# Substitutions in a minibinder against a clostridial antibiotic biosynthesis monooxygenase

The target is an antibiotic biosynthesis monooxygenase from Clostridia.

Target sequence: MLWSYLNIMWLRGKYKLCYTVIKVHERNDVKMTNFYVTYTLKDKAARDAFYGEVKTCGVIEKSLAEDGCIRYAYYYPADSENQILLWEQWESRQAQKNHTKQPHFKKLGEIKAKYPMETEILIEDVQV

Starting minibinder: QNVGKFRLPLERRTPEDVADAGAYFFAENGLEDTAEEHERFVEERDLSKEEILEAALEMLAQR

A model of the two together, with the target as the first chain:
């Protein structure tokens, strides 16, 4: 739902978690990259089924074990029944690019193929 | 195969962000050849974020 996406963006701005760091950081010393991936599914049943498969396929544990992975976690928006947010945090964009070549990333793609969904991706470089 | 729909609001994005988001979307959907084609297309040109997104959507539509 559009409101859940707007709430995520609004909360980030309101709490100044990432925006202030990006705004102040005008030098070439970026230390981390966030990927915020929002999936919008058909309904709550599809969302819960998708997340259930994600939990059991090992992608979370295997992603966290990758070199350069700082965070890999899924979140349900408080005001949406049919959306789920994946927050990935990497030491560099290259670490995230390497992640997209892993077998567990391909496994997630196979799970995703079972569910019609919209995908939205927000990338943010952050000084740590 | 069910690739799904790609959404990318462009406000506050750089061309690099748009290119990397597109590559991620292609790779996540098993379109690795398309991700590589798009990466080369963008690297060879000095494109705006709007042009990069348009190219990604056109490449997706060929699938």
């Amino acid at each position: 739902m559009l409101w859940s996406y707007l709430n995520i963006m609004w909360l980030r701005g309101k709490y100044k978690l990432c925006y202030t760091v990006i705004k102040v950081h005008e030098r070439n010393d970026v230390k981390m990259t966030n990927f915020y991936v929002t999936y919008t599914l058909k309904d709550k049943a599809a969302r819960d089924a998708f997340y259930g498969e994600v939990k059991t396929c090992g992608v979370i544990e295997k992603s966290l074990a990758e070199d350069g992975c700082i965070r890999y976690a899924y979140y349900y928006p408080a005001d949406s029944e049919n959306q789920i947010l994946l927050w990935e945090q990497w030491e560099s964009r290259q670490a995230q690019k390497n992640h997209t070549k892993q077998p567990h990333f391909k496994k997630l793609g196979e799970i995703k193929a079972k569910y019609p969904m919209e995908t939205e991706i927000l990338i943010e470089d952050v000084q740590v | 195969q069910n690739v799904g729909k790609f959404r990318l609001p462009l406000e506050r994005r750089t061309p690099e962000d748009v290119a990397d988001a597109g590559a991620y979307f292609f790779a996540e959907n098993g379109l690795e050849d398309t991700a590589e084609e798009h990466e080369r297309f963008v690297e060879e040109r000095d494109l705006s974020k709007e042009e990069i997104l348009e190219a990604a959507l056109e490449m997706l539509a060929q699938r």

All structures and binding effects here are model predictions, and experiments might show otherwise.

## Round 1: A27I

A27I is predicted to be deleterious relative to the starting design. Ala27, in the binder's first helix, rests against the target's Phe105. With isoleucine there, the binder cannot be placed reliably on the target. Isoleucine is bulkier and branches next to the backbone, so it may crowd a site where a methyl group is enough. The starting design remains the current lead.

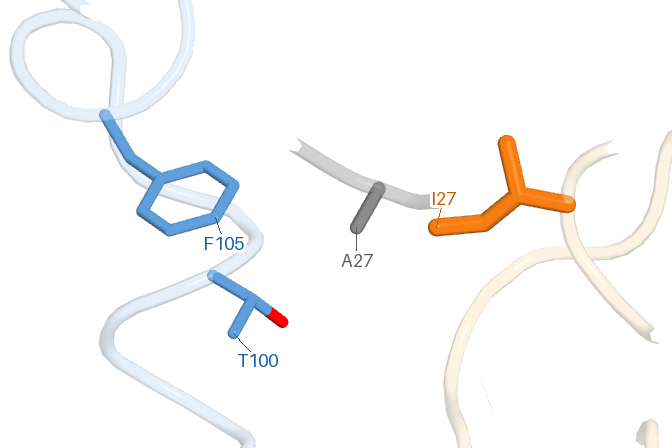
A27I overlaid on the earlier pose, with the old side chain in gray, the new one in orange, and target Thr100 and Phe105 in blue. These views use one predicted model apiece and draw its polar contacts as dashes; the text counts only contacts that most of the models share.

## Round 2: Q1S

Q1S is predicted to be neutral. At the binder's N-terminus, Gln1 only grazes target Ala113, and serine finds no lasting partner. So marginal a contact probably contributes little, and the substitution is not carried forward.

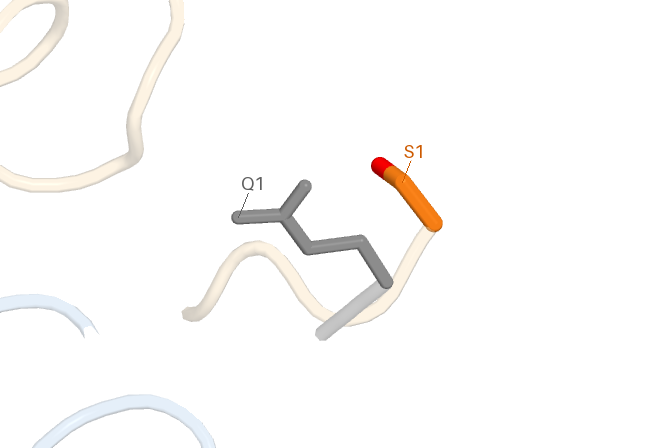
Q1S, with the old binder overlaid on the new pose and no target residue near enough to draw.

## Round 3: F6M

F6M is predicted to impair binding. Phe6 lies in the binder's strand and brushes target Thr119 and Ile121, while the methionine variant has no well-defined binding mode. Such light contacts hardly explain the loss, although the rigid ring might support the strand better than a flexible chain does. Phe6 stays.

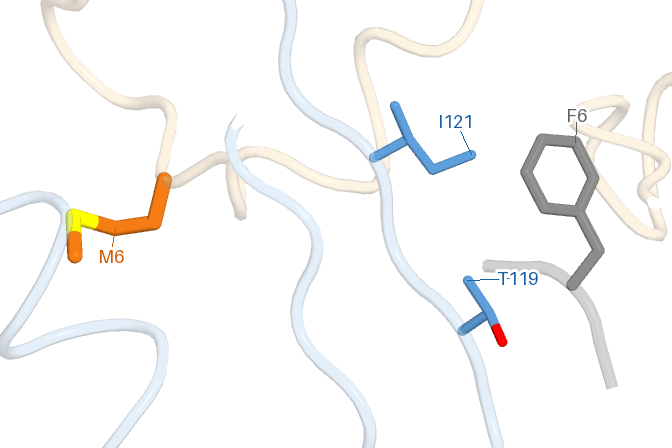
F6M superimposed on the earlier pose, beside target Thr119 and Ile121.

## Round 4: F25V

The substitution F25V is computed to be unfavorable. From the binder's first helix, Phe25 leans against Thr119 in a target strand. The valine variant yields no trustworthy complex, possibly because the shorter side chain leaves a gap and is also less suited to a helix. The current lead is unchanged.

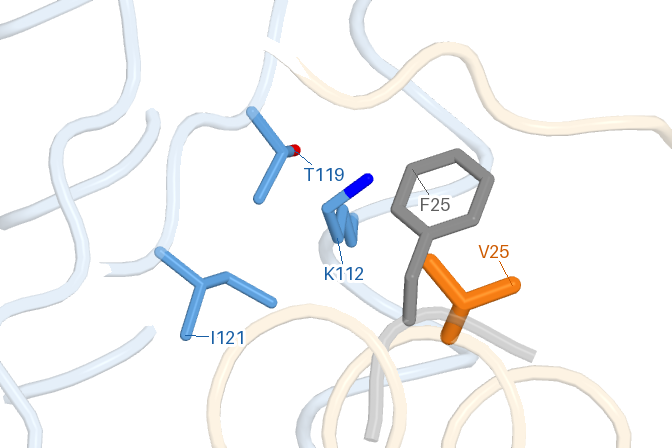
F25V on the earlier pose, with target Lys112, Thr119 and Ile121.

## Round 5: R12K

R12K is predicted to destabilize the complex. The binder's Arg12 sits in a loop with no persistent target contact, yet lysine leaves the binding mode uncertain despite keeping the positive charge. The interface contacts do not explain this result, and arginine is retained.

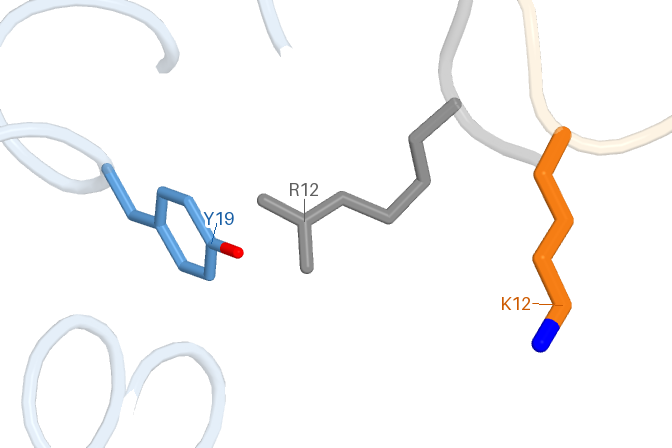
R12K overlaid on the earlier pose, near target Tyr19.

## Round 6: N2R

N2R leaves predicted binding essentially unchanged. Asn2, in the binder's N-terminal loop, lies against target Pro116, whereas arginine forms no stable contact. As in round 2, a contact at this end of the binder appears dispensable. The current lead keeps Asn2.

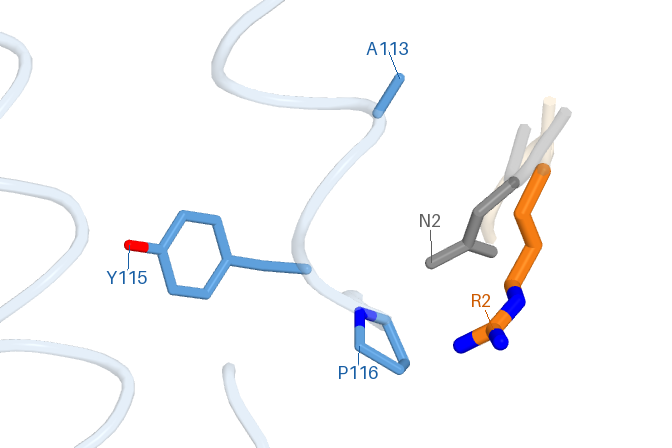
N2R with target Ala113, Tyr115 and Pro116.

## Round 7: F25R

F25R is predicted to be deleterious. It removes the binder ring that meets target Thr119, and no reliable arrangement of the two proteins emerges. Arginine is long and well tolerated in helices, but it is charged. Together with the valine result, this suggests that the position needs both bulk and nonpolar character, so Phe25 remains.

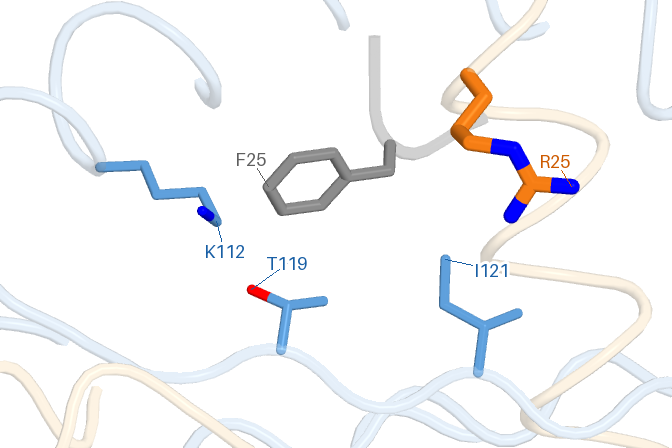
F25R placed on the earlier pose, among target Lys112, Thr119 and Ile121.

## Round 8: R13Q

R13Q is predicted to improve binding greatly. In the loop before the binder's first helix, Arg13 rests on target Leu122. Glutamine preserves that contact and adds a hydrogen bond to the backbone of target Ile123. Its shorter, neutral side chain ends in an amide that can both donate and accept hydrogen bonds, a good match for exposed strand backbone.

Elsewhere, binder Arg7 gains backbone hydrogen bonding with target Ile121, and binder Pro9 now meets target Leu122. The likely effect is a closer fit along the target strand, apparently outweighing a new approach between two negative residues, binder Glu16 and target Asp125. This variant becomes the current lead.

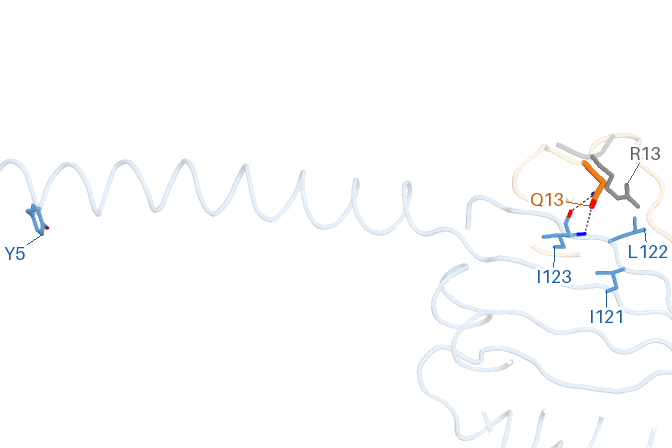
R13Q with target Tyr5, Ile121, Leu122 and Ile123.

## Round 9: R45H

Added to the R13Q design, R45H is computed to be highly unfavorable. Arg45 belongs to a binder loop and makes no sustained contact with the target, yet the histidine variant cannot be positioned with confidence. An effect on the binder's own fold is possible, but the contacts offer no explanation. The substitution is dropped.

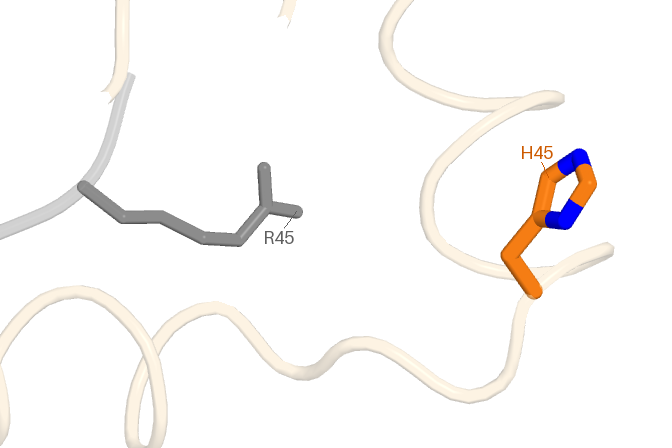
R45H on the earlier pose, with no target residue close enough to show.

## Round 10: L10V

L10V is predicted to impair binding. Neither leucine nor valine at this binder loop position engages the target consistently, but the salt bridge between binder Arg7 and target Glu120 disappears. A β-branched residue may reshape the loop and disturb the neighboring strand. The current lead retains Leu10.

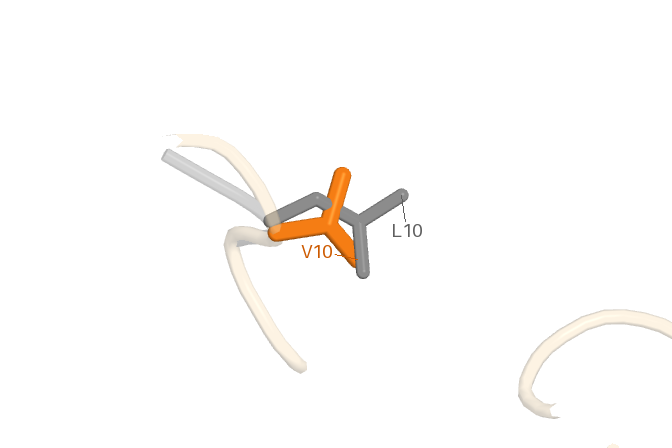
L10V, with no target residue within drawing range.

## Round 11: Y24W

Y24W is predicted to destabilize the complex severely. Tyr24, in the binder's first helix, nestles among target Phe35, Val37, Glu88, Gln96, Phe105 and Ile121, and forms a hydrogen bond with Glu88. Tyrosine appears to suit this pocket because it offers a ring to the nonpolar walls and a hydroxyl to the carboxylate.

Tryptophan gives no dependable binding mode. It is larger and lacks the hydroxyl, and either difference could be responsible. Tyr24 is kept.

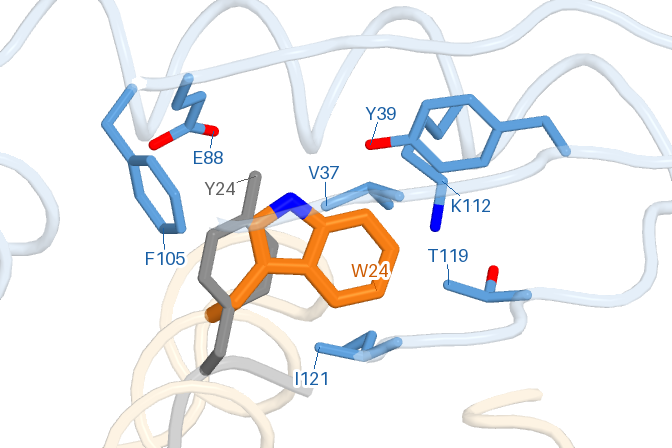
Y24W overlaid on the earlier pose, amid target residues including Val37, Tyr39, Glu88, Phe105 and Ile121.

## Round 12: L8A

L8A is predicted to be beneficial. Just past the binder's strand, leucine and alanine alike only skim target Ile121, so direct contact does not account for the gain. Farther away, binder Glu16 loses its contact with target Arg93 and is no longer close to target Asp125. Reduced repulsion between the two acids might help, though that is a tentative inference. The current lead now carries both R13Q and L8A.

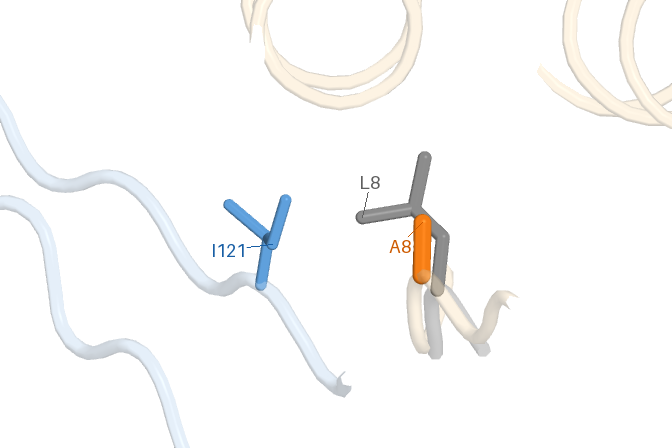
L8A beside target Ile121.

## Round 13: R7M

Against the updated lead, R7M is predicted to be strongly deleterious. Arg7, in the binder's strand, lies along target Glu118 and Glu120 and forms salt bridges with both, while its backbone pairs with target Thr119 and Ile121.

Methionine holds none of these contacts. The binder shifts, and its Glu28 also loses a salt bridge to target Lys112. Methionine could in principle make the same backbone bonds, so their loss suggests that the charge pairing helps keep the strands aligned. Arg7 stays.

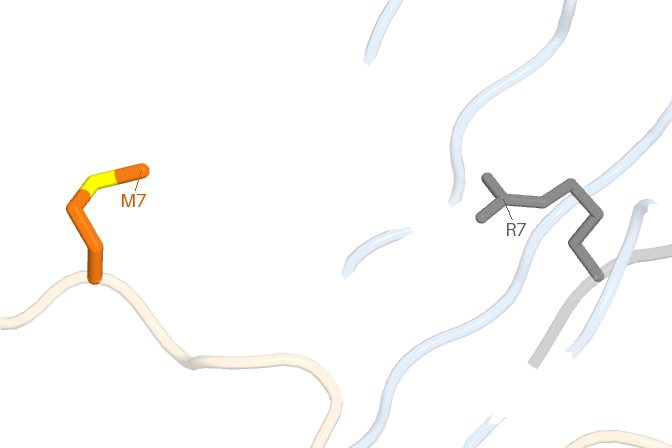
R7M, with the old binder superimposed on the new pose and no target residue near enough to appear.

## Round 14: A27I

A27I, now combined with R13Q and L8A, is computed to be highly unfavorable. Binder Ala27 still sits against target Phe105, and isoleucine again leaves the complex poorly defined. The same direction of effect in two backgrounds supports the idea that room is limited here. The current lead keeps alanine.

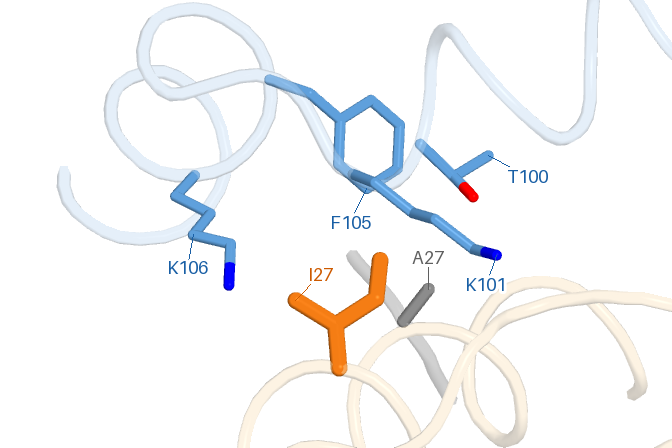
A27I on the earlier pose, with target Thr100, Lys101, Phe105 and Lys106.

## Round 15: E54R

E54R is predicted to impair binding sharply. Glu54, in the binder's third helix, has no regular partner on the target, yet the arginine variant has no credible docked position. Reversing the charge could upset interactions within the binder, but the interface gives no direct reason. Glu54 is retained.

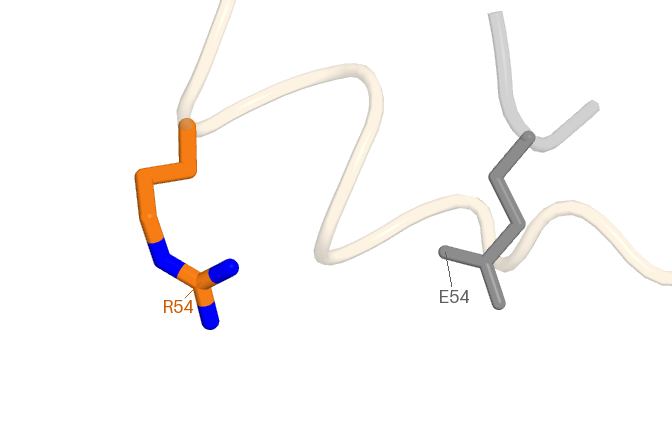
E54R overlaid on the earlier pose, with no target residue close enough to draw.

## Round 16: P15K

P15K is predicted to be neutral. Near the start of the binder's first helix, neither proline nor lysine maintains contact with the target. Binder Glu16 returns to target Arg93 and again approaches target Asp125. These changes may offset each other, but their return at no evident cost weakens the repulsion argument for L8A. The substitution is not adopted.

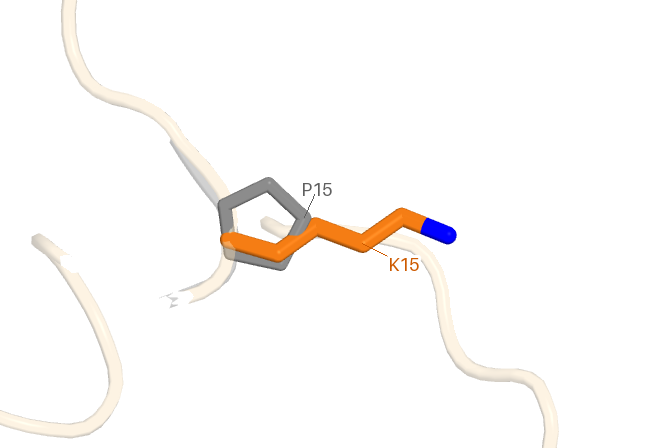
P15K, with no target residue near enough to be shown.

## Round 17: L10V

With L8A now present, L10V is computed to be unfavorable. Binder position 10 again has no lasting target contact with either side chain. Binder Val3 gains a backbone hydrogen bond to target Lys112, but binder Pro9 parts from target Leu122, and binder Glu28 loses its salt bridge to target Lys112. The losses differ from those in round 10, though both point to an indirect effect on how the binder sits. Leu10 stays.

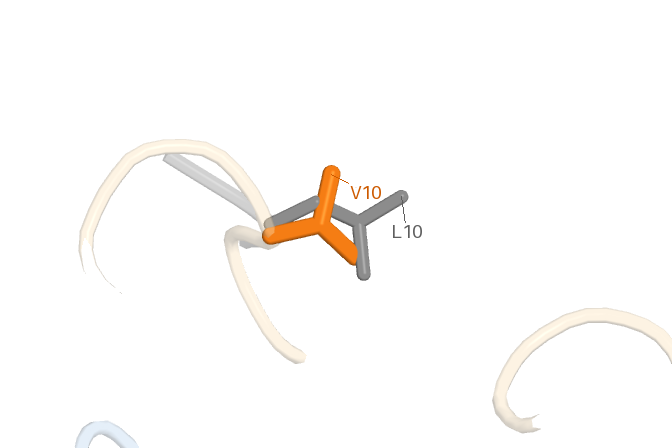
L10V in close-up, with no target residue near enough to be drawn.

## The final design

The best design overall carries L8A and R13Q. It is predicted to bind far better than the starting design, and its interface is modelled with confidence.

Final sequence: QNVGKFRAPLERQTPEDVADAGAYFFAENGLEDTAEEHERFVEERDLSKEEILEAALEMLAQR

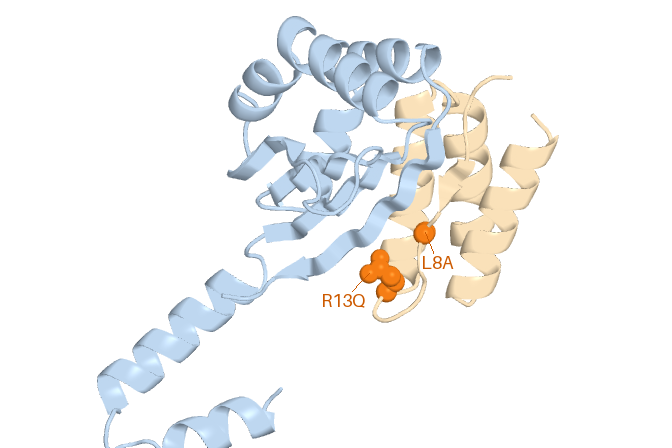
The whole final complex, with the target in pale blue, the binder in pale orange, and the side chains changed by L8A and R13Q as orange spheres.

## What this target wants from a binder

The predictions favor a binder strand that pairs its backbone, through Lys5 and Arg7, with target Met117, Thr119 and Ile121. A long, positive side chain at binder position 7 complements target Glu118 and Glu120, and phenylalanine is preferred to methionine at position 6. In the binder's following loop, the favored pattern is a small residue at 8, leucine over valine at 10, and glutamine at 13, where a neutral amide reaches the backbone of target Ile123.

The binder's first helix supplies the rest of the modelled interface. It calls for tyrosine at 24, in the largely nonpolar pocket containing target Glu88, a large nonpolar residue at 25, and a small one at 27 against target Phe105. Binder Asp17 and Asp20 pair with target Arg93, Asp20 also with target Lys97, and binder Glu28 with target Lys112, although no substitution tests these acids.

The predictions argue against enlarging binder positions 24 or 27, shrinking or charging position 25, and removing the charge at 7. Binder positions 1, 2 and 15 tolerate the substitutions tried. Lack of target contact is no guarantee of tolerance, however, since L10V, R12K, R45H and E54R are all predicted to impair binding.